Scientist: The target is a bacterial DUF2384 domain-containing protein: MDFNPHIMRDIFDKAAALHNGDKDKASEWMTSPNADFNGYAPLNICKPYEGAVKVDQYLTHKLAQKNNR

The starting nanobody, numbered sequentially, is: EVQLLESGGGLVQPGGSLRLSCAASGRTDSIYLMGWFRQAPGKGREFVATILTFVDEAYYGDSVKGRFTISRDNSKNTAYLQMNSLRAEDTAVYYCAAATTVRGKVSRPSGYNYWGQGTQVTVSS

Here is the predicted structure of the unmutated complex.
């Protein structure tokens, strides 16, 4: 059960961007139960590659919303 | 199952250095956090440092930032804690800890489900 290193770096960087560059908040977000992921931590969703793609897409959408106001 | 084996503890003078090692064995592919906590007599466990294995991001407790460095050797499933500029208040038993499930903040002991037996670090003149 190996994380794909390139998509995981992208995911973590996006999580940090969503939290204004705060790495501690990004880590907390990745490891905390999240209602948008049925109560799972986003990191747990990322274990299979297909899950990592879903988390990446979620973050891309959230960042677009943040930028569009 | 995951087993953790610490080494490198000992007696050192103030201002000195030590390097702790933690070797993980067993089902190590599922380790997502690997790090260190410490406990001085009569005190609770204090977060020292940890690494998120999926991205190699390091996190440090405020009392050790700038003095301690955590690193990992992926091929050996080993984490290292380089402790520089040691002070008397660093005296403690140091525990390696690993998480195979992720919950909560990386600094909370309750998020770690495997623990080593501990290695004593004593900083004394």
């Amino acid at each position: 059960m190996d994380f794909n290193p390139h998509i995981m770096r992208d995911i973590f960087d996006k999580a940090a961007a969503l939290h204004n560059g705060d790495k501690d908040k990004a880590s907390e977000w990745m490891t905390s139960p999240n209602a948008d992921f049925n109560g799972y931590a986003p990191l747990n969703i990322c274990k299979p590659y297909e899950g990592a793609v879903k988390v990446d897409q979620y973050l891309t959408h959230k960042l677009a919303q943040k930028n569009n106001r | 199952e995951v087993q953790l084996l610490e080494s490198g503890g000992g007696l050192v003078q103030p201002g000195g250095s030590l390097r702790l090692s933690c070797a993980a064995s067993g089902r190590t592919d599922s380790i997502y956090l690997m790090g260190w906590f410490r406990q001085a007599p009569g005190k609770g466990r204090e977060f020292v440092a940890t690494i998120l294995t999926f991205v190699d991001e390091a996190y440090y407790g405020d009392s050790v930032k700038g003095r301690f460095t955590i690193s990992r050797d992926n091929s050996k499933n080993t984490a290292y804690l380089q402790m520089n500029s040691l002070r008397a208040e660093d005296t403690a038993v140091y525990y390696c800890a690993a998480a195979t499930t992720v919950r909560g903040k990386v600094s909370r002991p309750s998020g770690y489900n495997y623990w080593g037996q501990g290695t004593q670090v004593t900083v004394s003149s």

Colleague: All structures and outcomes here are computed, with each substitution's effect inferred from predictions rather than measured.

Scientist: In the binder's CDR3, Val102 contacts the target's Thr31 and Leu43, and Val106 grazes its Ser27. Briefly: V102Y plus V106R, and predicted binding?

Colleague: It improves, making this the template, the best design so far. The pose shifts, Tyr102 meets the target's Glu28 and Thr31, and Arg106 forms a salt bridge with its Asp24. That charge pairing may help, though the substitutions share the credit.

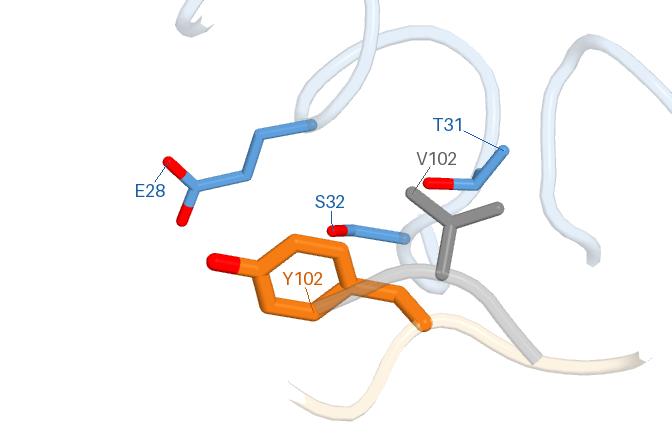
V102Y near the target's Glu28, Thr31 and Ser32, with the old side chain gray, the new orange and target residues blue. In every panel, a dashed line is a polar contact in that particular model; the text goes by what most predictions agree on, which may be fewer bonds.

Scientist: Phe54 in CDR2 nestles among the target's Phe3, Met8, Phe12, Met30 and Leu43, while binder Tyr102 touches Glu28 and Thr31. Does F54R with Y102N make the modelled binder stick better?

Colleague: No, far worse, and no reliable pose emerges. Putting a charge into that oily pocket is probably costly, although Asn102 may contribute.

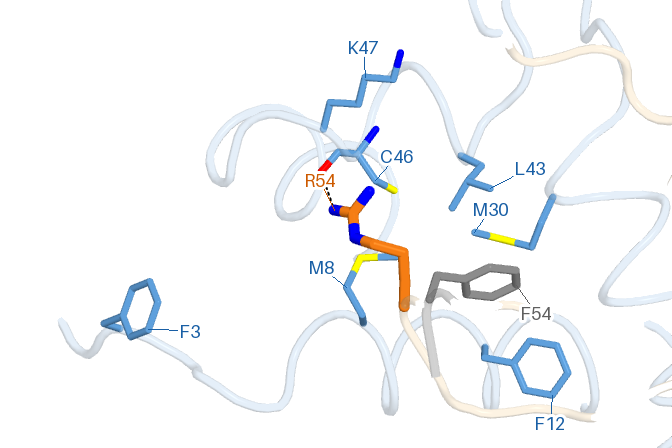
F54R amid the target's Phe3, Met8, Phe12, Met30 and Leu43.

Scientist: Glu57 in CDR2 forms salt bridges with the target's Arg9 and Lys23. If I introduce E57R, does predicted binding go down?

Colleague: No, it holds steady, and the template stays. In a different pose, Arg57 lies against the target's Lys23 and pairs with its Asp24, perhaps offsetting the lost bridges.

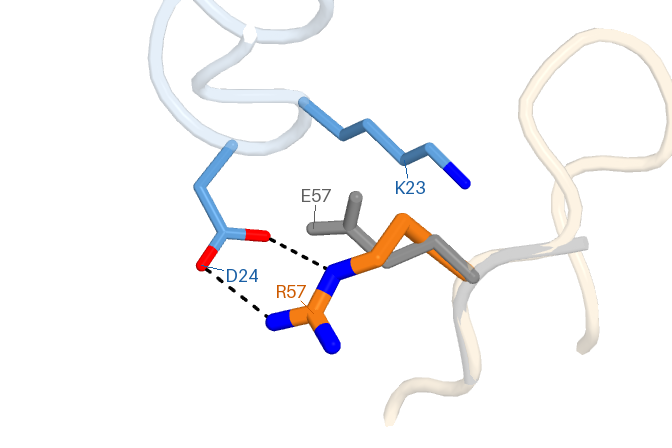
E57R beside the target's Lys23 and Asp24.

Scientist: Ile31 in CDR1 has no lasting target contact. With I31D, would you expect a stronger or weaker binder?

Colleague: Neither, so it is not kept. Asp31 also stays clear of the target, which may explain the tolerance, though binder Tyr102 gains some contacts.

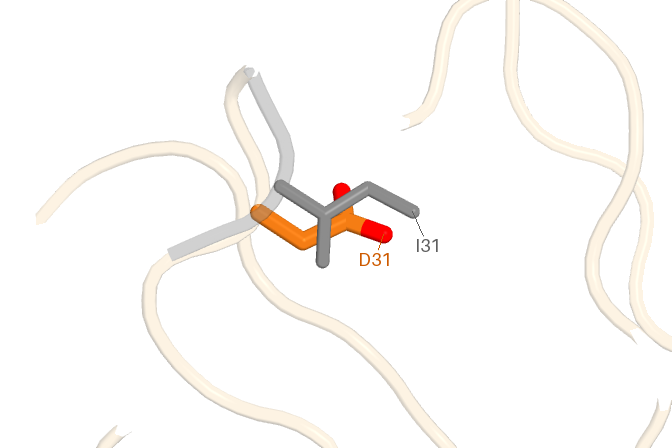
I31D, with no target residue near enough to draw.

Scientist: Beside Phe54 and its pocket, binder Val55 touches the target's Arg9 and Phe12, with a backbone hydrogen bond to Arg9. Is predicted binding worse or better with F54L and V55Y?

Colleague: Much worse, with no dependable pose. Leucine may underfill the pocket, or tyrosine may crowd its edge; this design cannot separate the two.

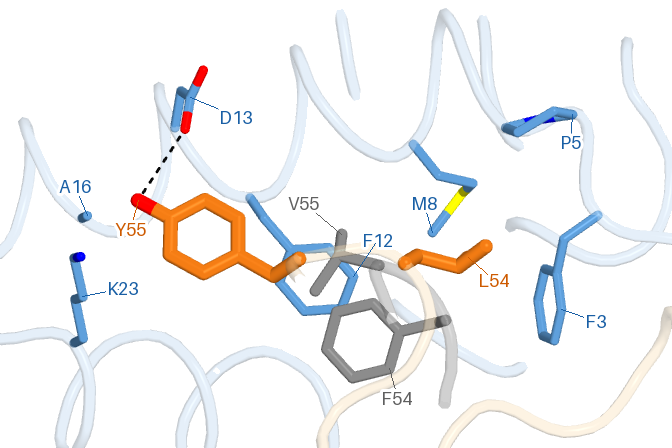
F54L and V55Y near the target's Phe3, Met8, Phe12 and Lys23.

Scientist: Binder Arg106 pairs with the target's Asp24. Is modelled complex formation favoured or disfavoured by R106E?

Colleague: Strongly disfavoured, and the pose becomes uncertain. Glutamate removes the salt bridge and would probably repel Asp24.

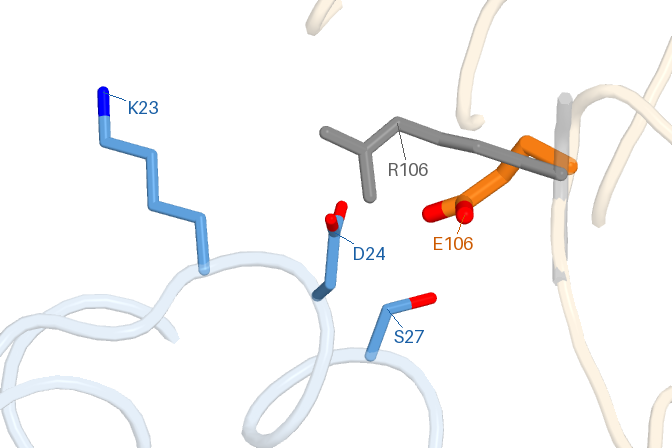
R106E by the target's Lys23, Asp24 and Ser27.

Scientist: In CDR3, Tyr102 rests on the target's Glu28 and Thr31, and Lys105 just brushes its Asp24. What do Y102I and K105R do to predicted binding?

Colleague: Very little, so the template stands. Ile102 meets the target's Thr31, Leu43 and Asn44, Arg105 finds no steady partner, and binder Tyr59 gains contacts. It looks like an even trade.

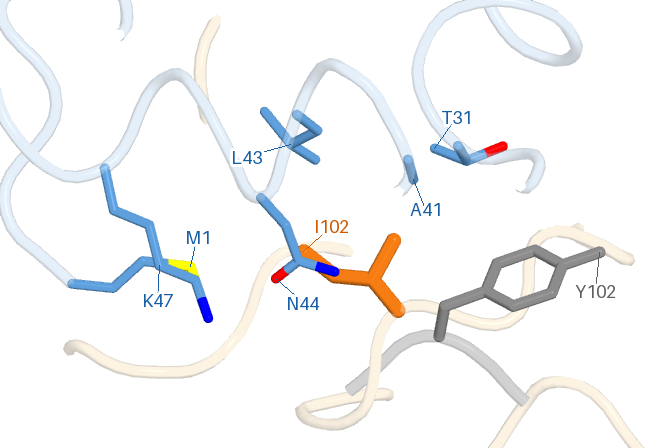
Y102I near the target's Thr31, Leu43 and Asn44.

Scientist: Tyr32 in CDR1 leans on the target's Thr31 and Leu43. Does Y32K make the binder stick better in the prediction?

Colleague: Yes, and it becomes the template. Lys32 keeps both partners, presumably through its hydrocarbon stem. The gain may arise elsewhere: binder Phe54 reaches the target's Thr31, Asp56 makes a backbone hydrogen bond to Arg9, and Tyr102 hydrogen-bonds to Asp24.

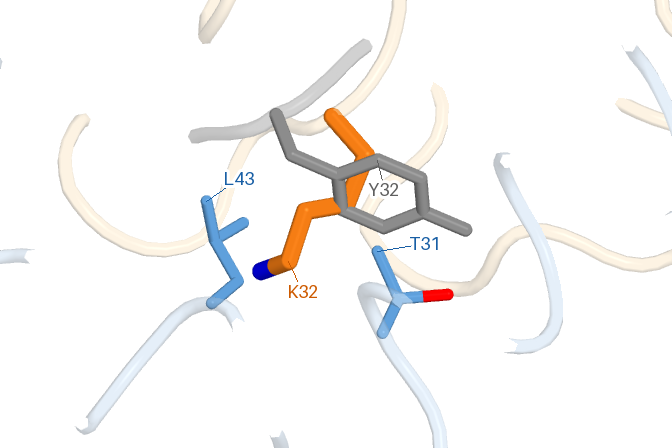
Y32K beside the target's Thr31 and Leu43.

Scientist: Binder Tyr102 now has that bond and touches the target's Ser27 and Glu28, while neighbouring Arg103 skims Glu28. If I introduce Y102I and R103T, does computed binding drop?

Colleague: No, it goes up, and both enter the template. Ile102 sits against the target's Ser27, Glu28 and Thr31, and Thr103 has no steady contact. Binder Arg106 settles against Asp24, though Gly104 loses a backbone hydrogen bond to Glu28. Smaller side chains may seat the loop better, but neither substitution is isolated.

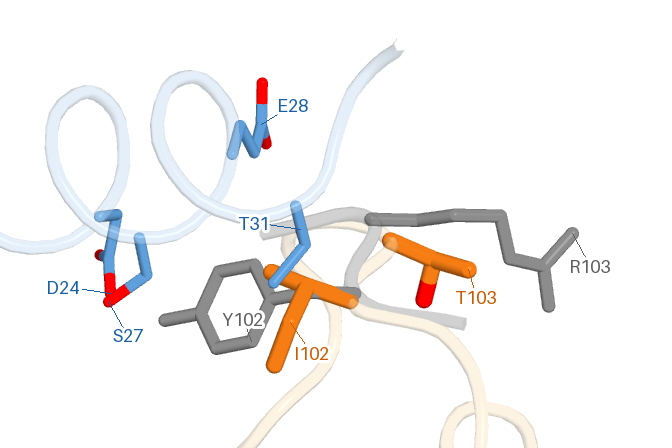
Y102I and R103T near the target's Asp24, Ser27, Glu28 and Thr31.

Scientist: Tyr59 in CDR2 touches the target's Lys23. Would Y59L give a stronger or weaker predicted binder?

Colleague: Stronger, so it is carried forward. Leu59 itself makes no lasting contact, and binder Phe54 loses the target's Phe12. However, Gly104 regains its bond to the target's Glu28, Lys105 meets Asp24, and Arg106 meets Lys23. Removing the ring may let CDR3 approach more closely.

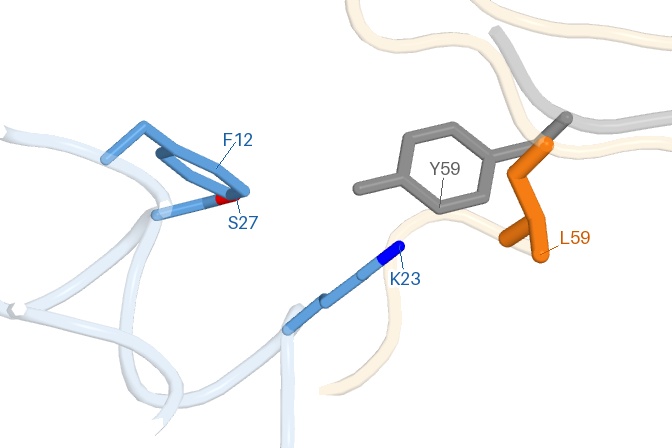
Y59L near the target's Phe12, Lys23 and Ser27.

Scientist: Asp29 in CDR1 grazes the target's Met1. Binder Arg106 lies along Lys23 and holds Asp24 by a salt bridge and a backbone hydrogen bond. Is expected binding worse or better with D29H and R106E?

Colleague: Far worse, without a trustworthy pose. R106E was already very damaging alone, so the charge reversal could explain this without His29.

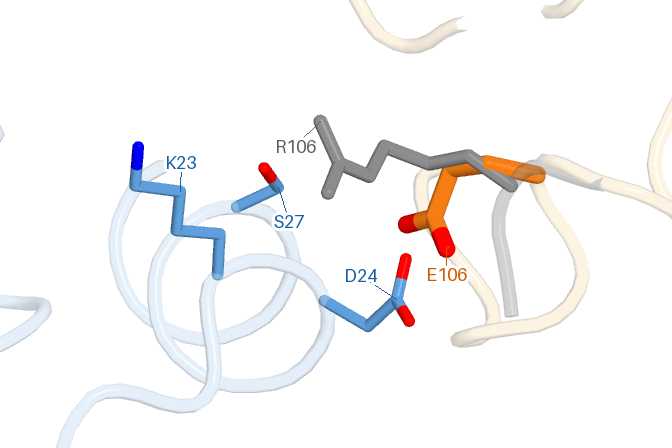
R106E laid onto the earlier pose, by the target's Lys23, Asp24 and Ser27.

Scientist: In CDR2, Leu52 contacts the target's Phe12 and Ser27, and Phe54 contacts its Phe3, Met8, Met30, Thr31 and Leu43. Do L52N and F54Y favour or disfavour the predicted complex?

Colleague: They strongly disfavour it. In a different pose, Asn52 touches the target's Leu43. Tyr54 hydrogen-bonds to that residue's backbone and reaches Cys46 and Lys47, but leaves Phe3, Met30 and Thr31. Both substitutions add polarity, which probably suits this hydrophobic patch poorly.

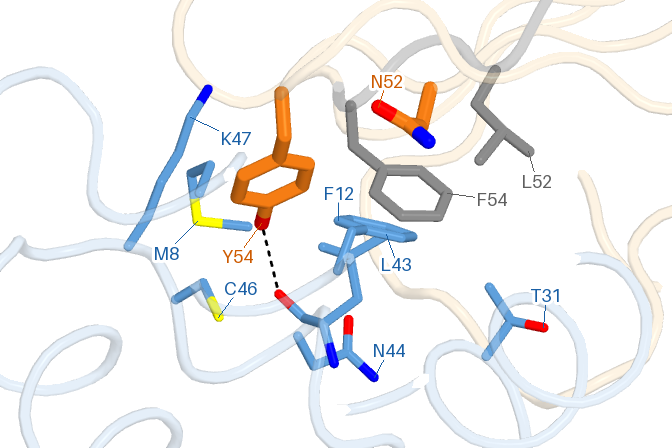
F54Y and L52N near the target's Met8, Leu43, Cys46 and Lys47.

Scientist: Binder Ile102 rests against the target's Ser27 and Glu28. Briefly: I102R and modelled binding?

Colleague: No real effect, so isoleucine stays. Arg102 touches the target's Thr31 without forming a salt bridge to Glu28, and binder Gly104 loses its bond to Glu28. The position seems fairly permissive.

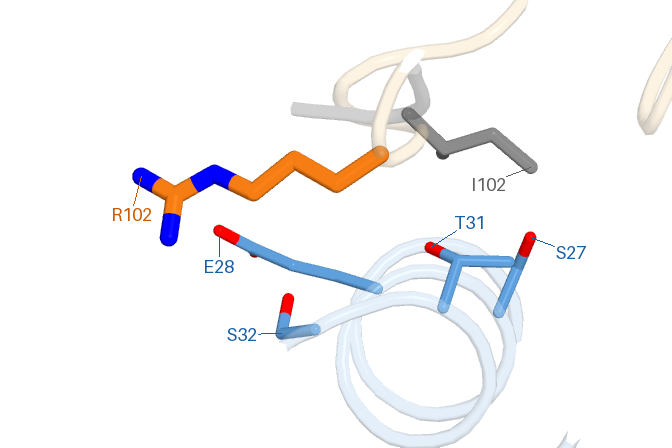
I102R near the target's Ser27, Glu28 and Thr31.

Scientist: Binder Glu57 bridges the target's Arg9 and Lys23 and also lies against its Phe12. Is E57A expected to make the binder stick better?

Colleague: No, it makes predicted binding much worse and leaves the pose unresolved. Arginine here found another charged partner, whereas short, neutral alanine presumably offers nothing to replace the bridges.

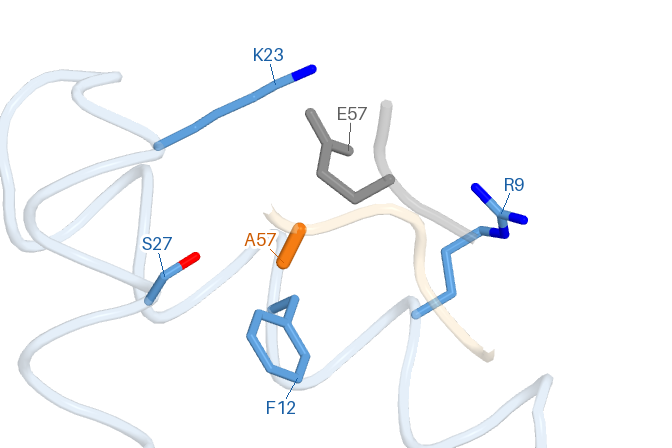
E57A near the target's Arg9, Phe12 and Lys23.

Scientist: In CDR3, Arg106 engages the target's Lys23 and Asp24, while Ser107 has no steady partner. With R106V and S107P, does predicted binding go down?

Colleague: Yes, sharply. The pose shifts, Val106 touches the target's Thr31, and Pro107 makes no stable contact. Binder Lys65 pairs with Asp24 instead, apparently not enough to compensate. Losing arginine is a likely cause, though proline may also constrain the loop.

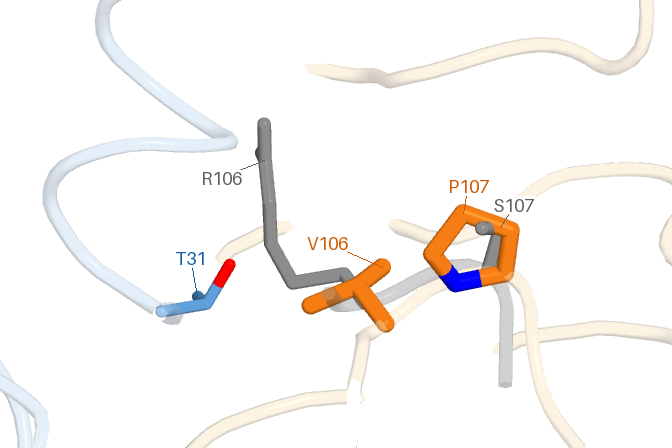
R106V and S107P with the target's Thr31.

Scientist: Binder Phe54 fills the hydrophobic pocket, and Arg106 holds the target's Asp24. Would you predict a stronger or weaker binder from F54H with R106H?

Colleague: Much weaker. In a shifted pose, His54 retains only the target's Met8 and Leu43, and His106 touches Glu28 with no salt bridge. Histidine is more polar than phenylalanine, and shorter than arginine and mostly uncharged, so either substitution could be responsible.

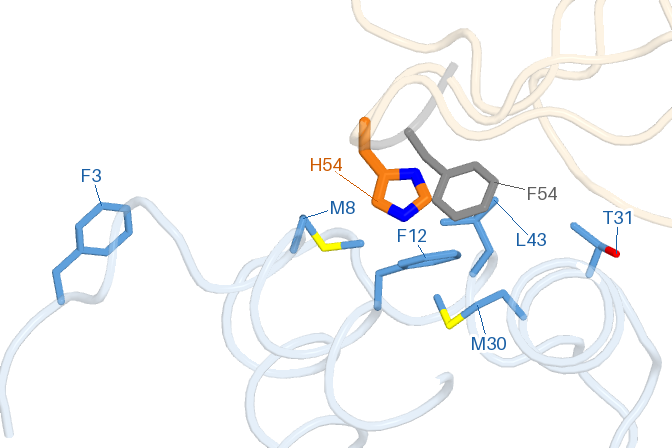
F54H among the target's Phe3, Met8, Met30 and Leu43.

Scientist: Binder Arg106 has its salt bridge and backbone hydrogen bond to the target's Asp24, plus contact with Lys23. Is computed binding worse or better with R106K?

Colleague: Far worse. Lys106 keeps the salt bridge and hydrogen-bonds to the target's Ser27, but loses the backbone bond and the close fit against Lys23 and Asp24. Binder Ile102 and Lys105 lose contacts too. Arginine's broad guanidinium group seems to supply more than charge.

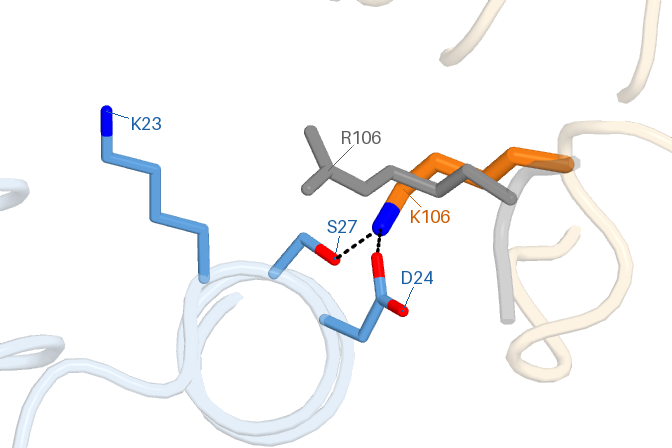
R106K by the target's Lys23, Asp24 and Ser27.

Scientist: Which design comes out best overall?

Colleague: The template carrying Y32K, Y59L, V102I, R103T and V106R. It has a confidently modelled interface and is predicted to bind far better than the start: EVQLLESGGGLVQPGGSLRLSCAASGRTDSIKLMGWFRQAPGKGREFVATILTFVDEALYGDSVKGRFTISRDNSKNTAYLQMNSLRAEDTAVYYCAAATTITGKRSRPSGYNYWGQGTQVTVSS

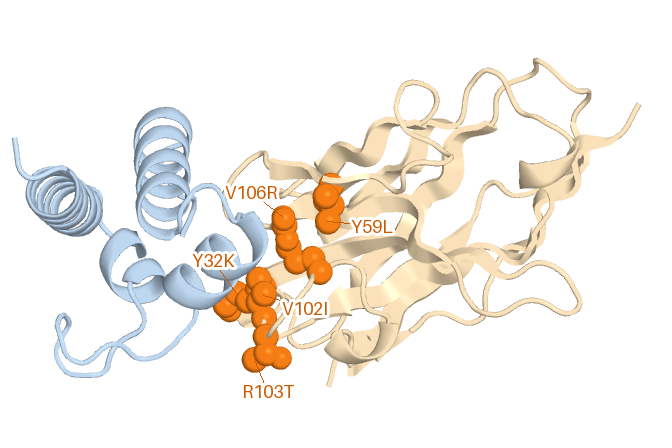
The final complex, with the target pale blue, the binder pale orange and side chains that differ from the start as orange spheres.

Scientist: So what does this target want from a binder?

Colleague: The predictions favour three anchors. One is Phe54 in the pocket formed by the target's Phe3, Met8, Met30 and Leu43, with binder Leu52 and Val55 covering nearby Phe12. Another is an acidic Glu57 between the target's Arg9 and Lys23. The third is arginine specifically at 106, against the target's Asp24.

Around these, they favour lysine over tyrosine at binder position 32, leucine over tyrosine at 59, and Ile102 together with Thr103, although 102 accepts varied side chains. They argue against trimming Glu57 to alanine, against replacing Arg106 even with lysine, and against disturbing the hydrophobic group around Phe54, though that residue was only ever changed alongside another.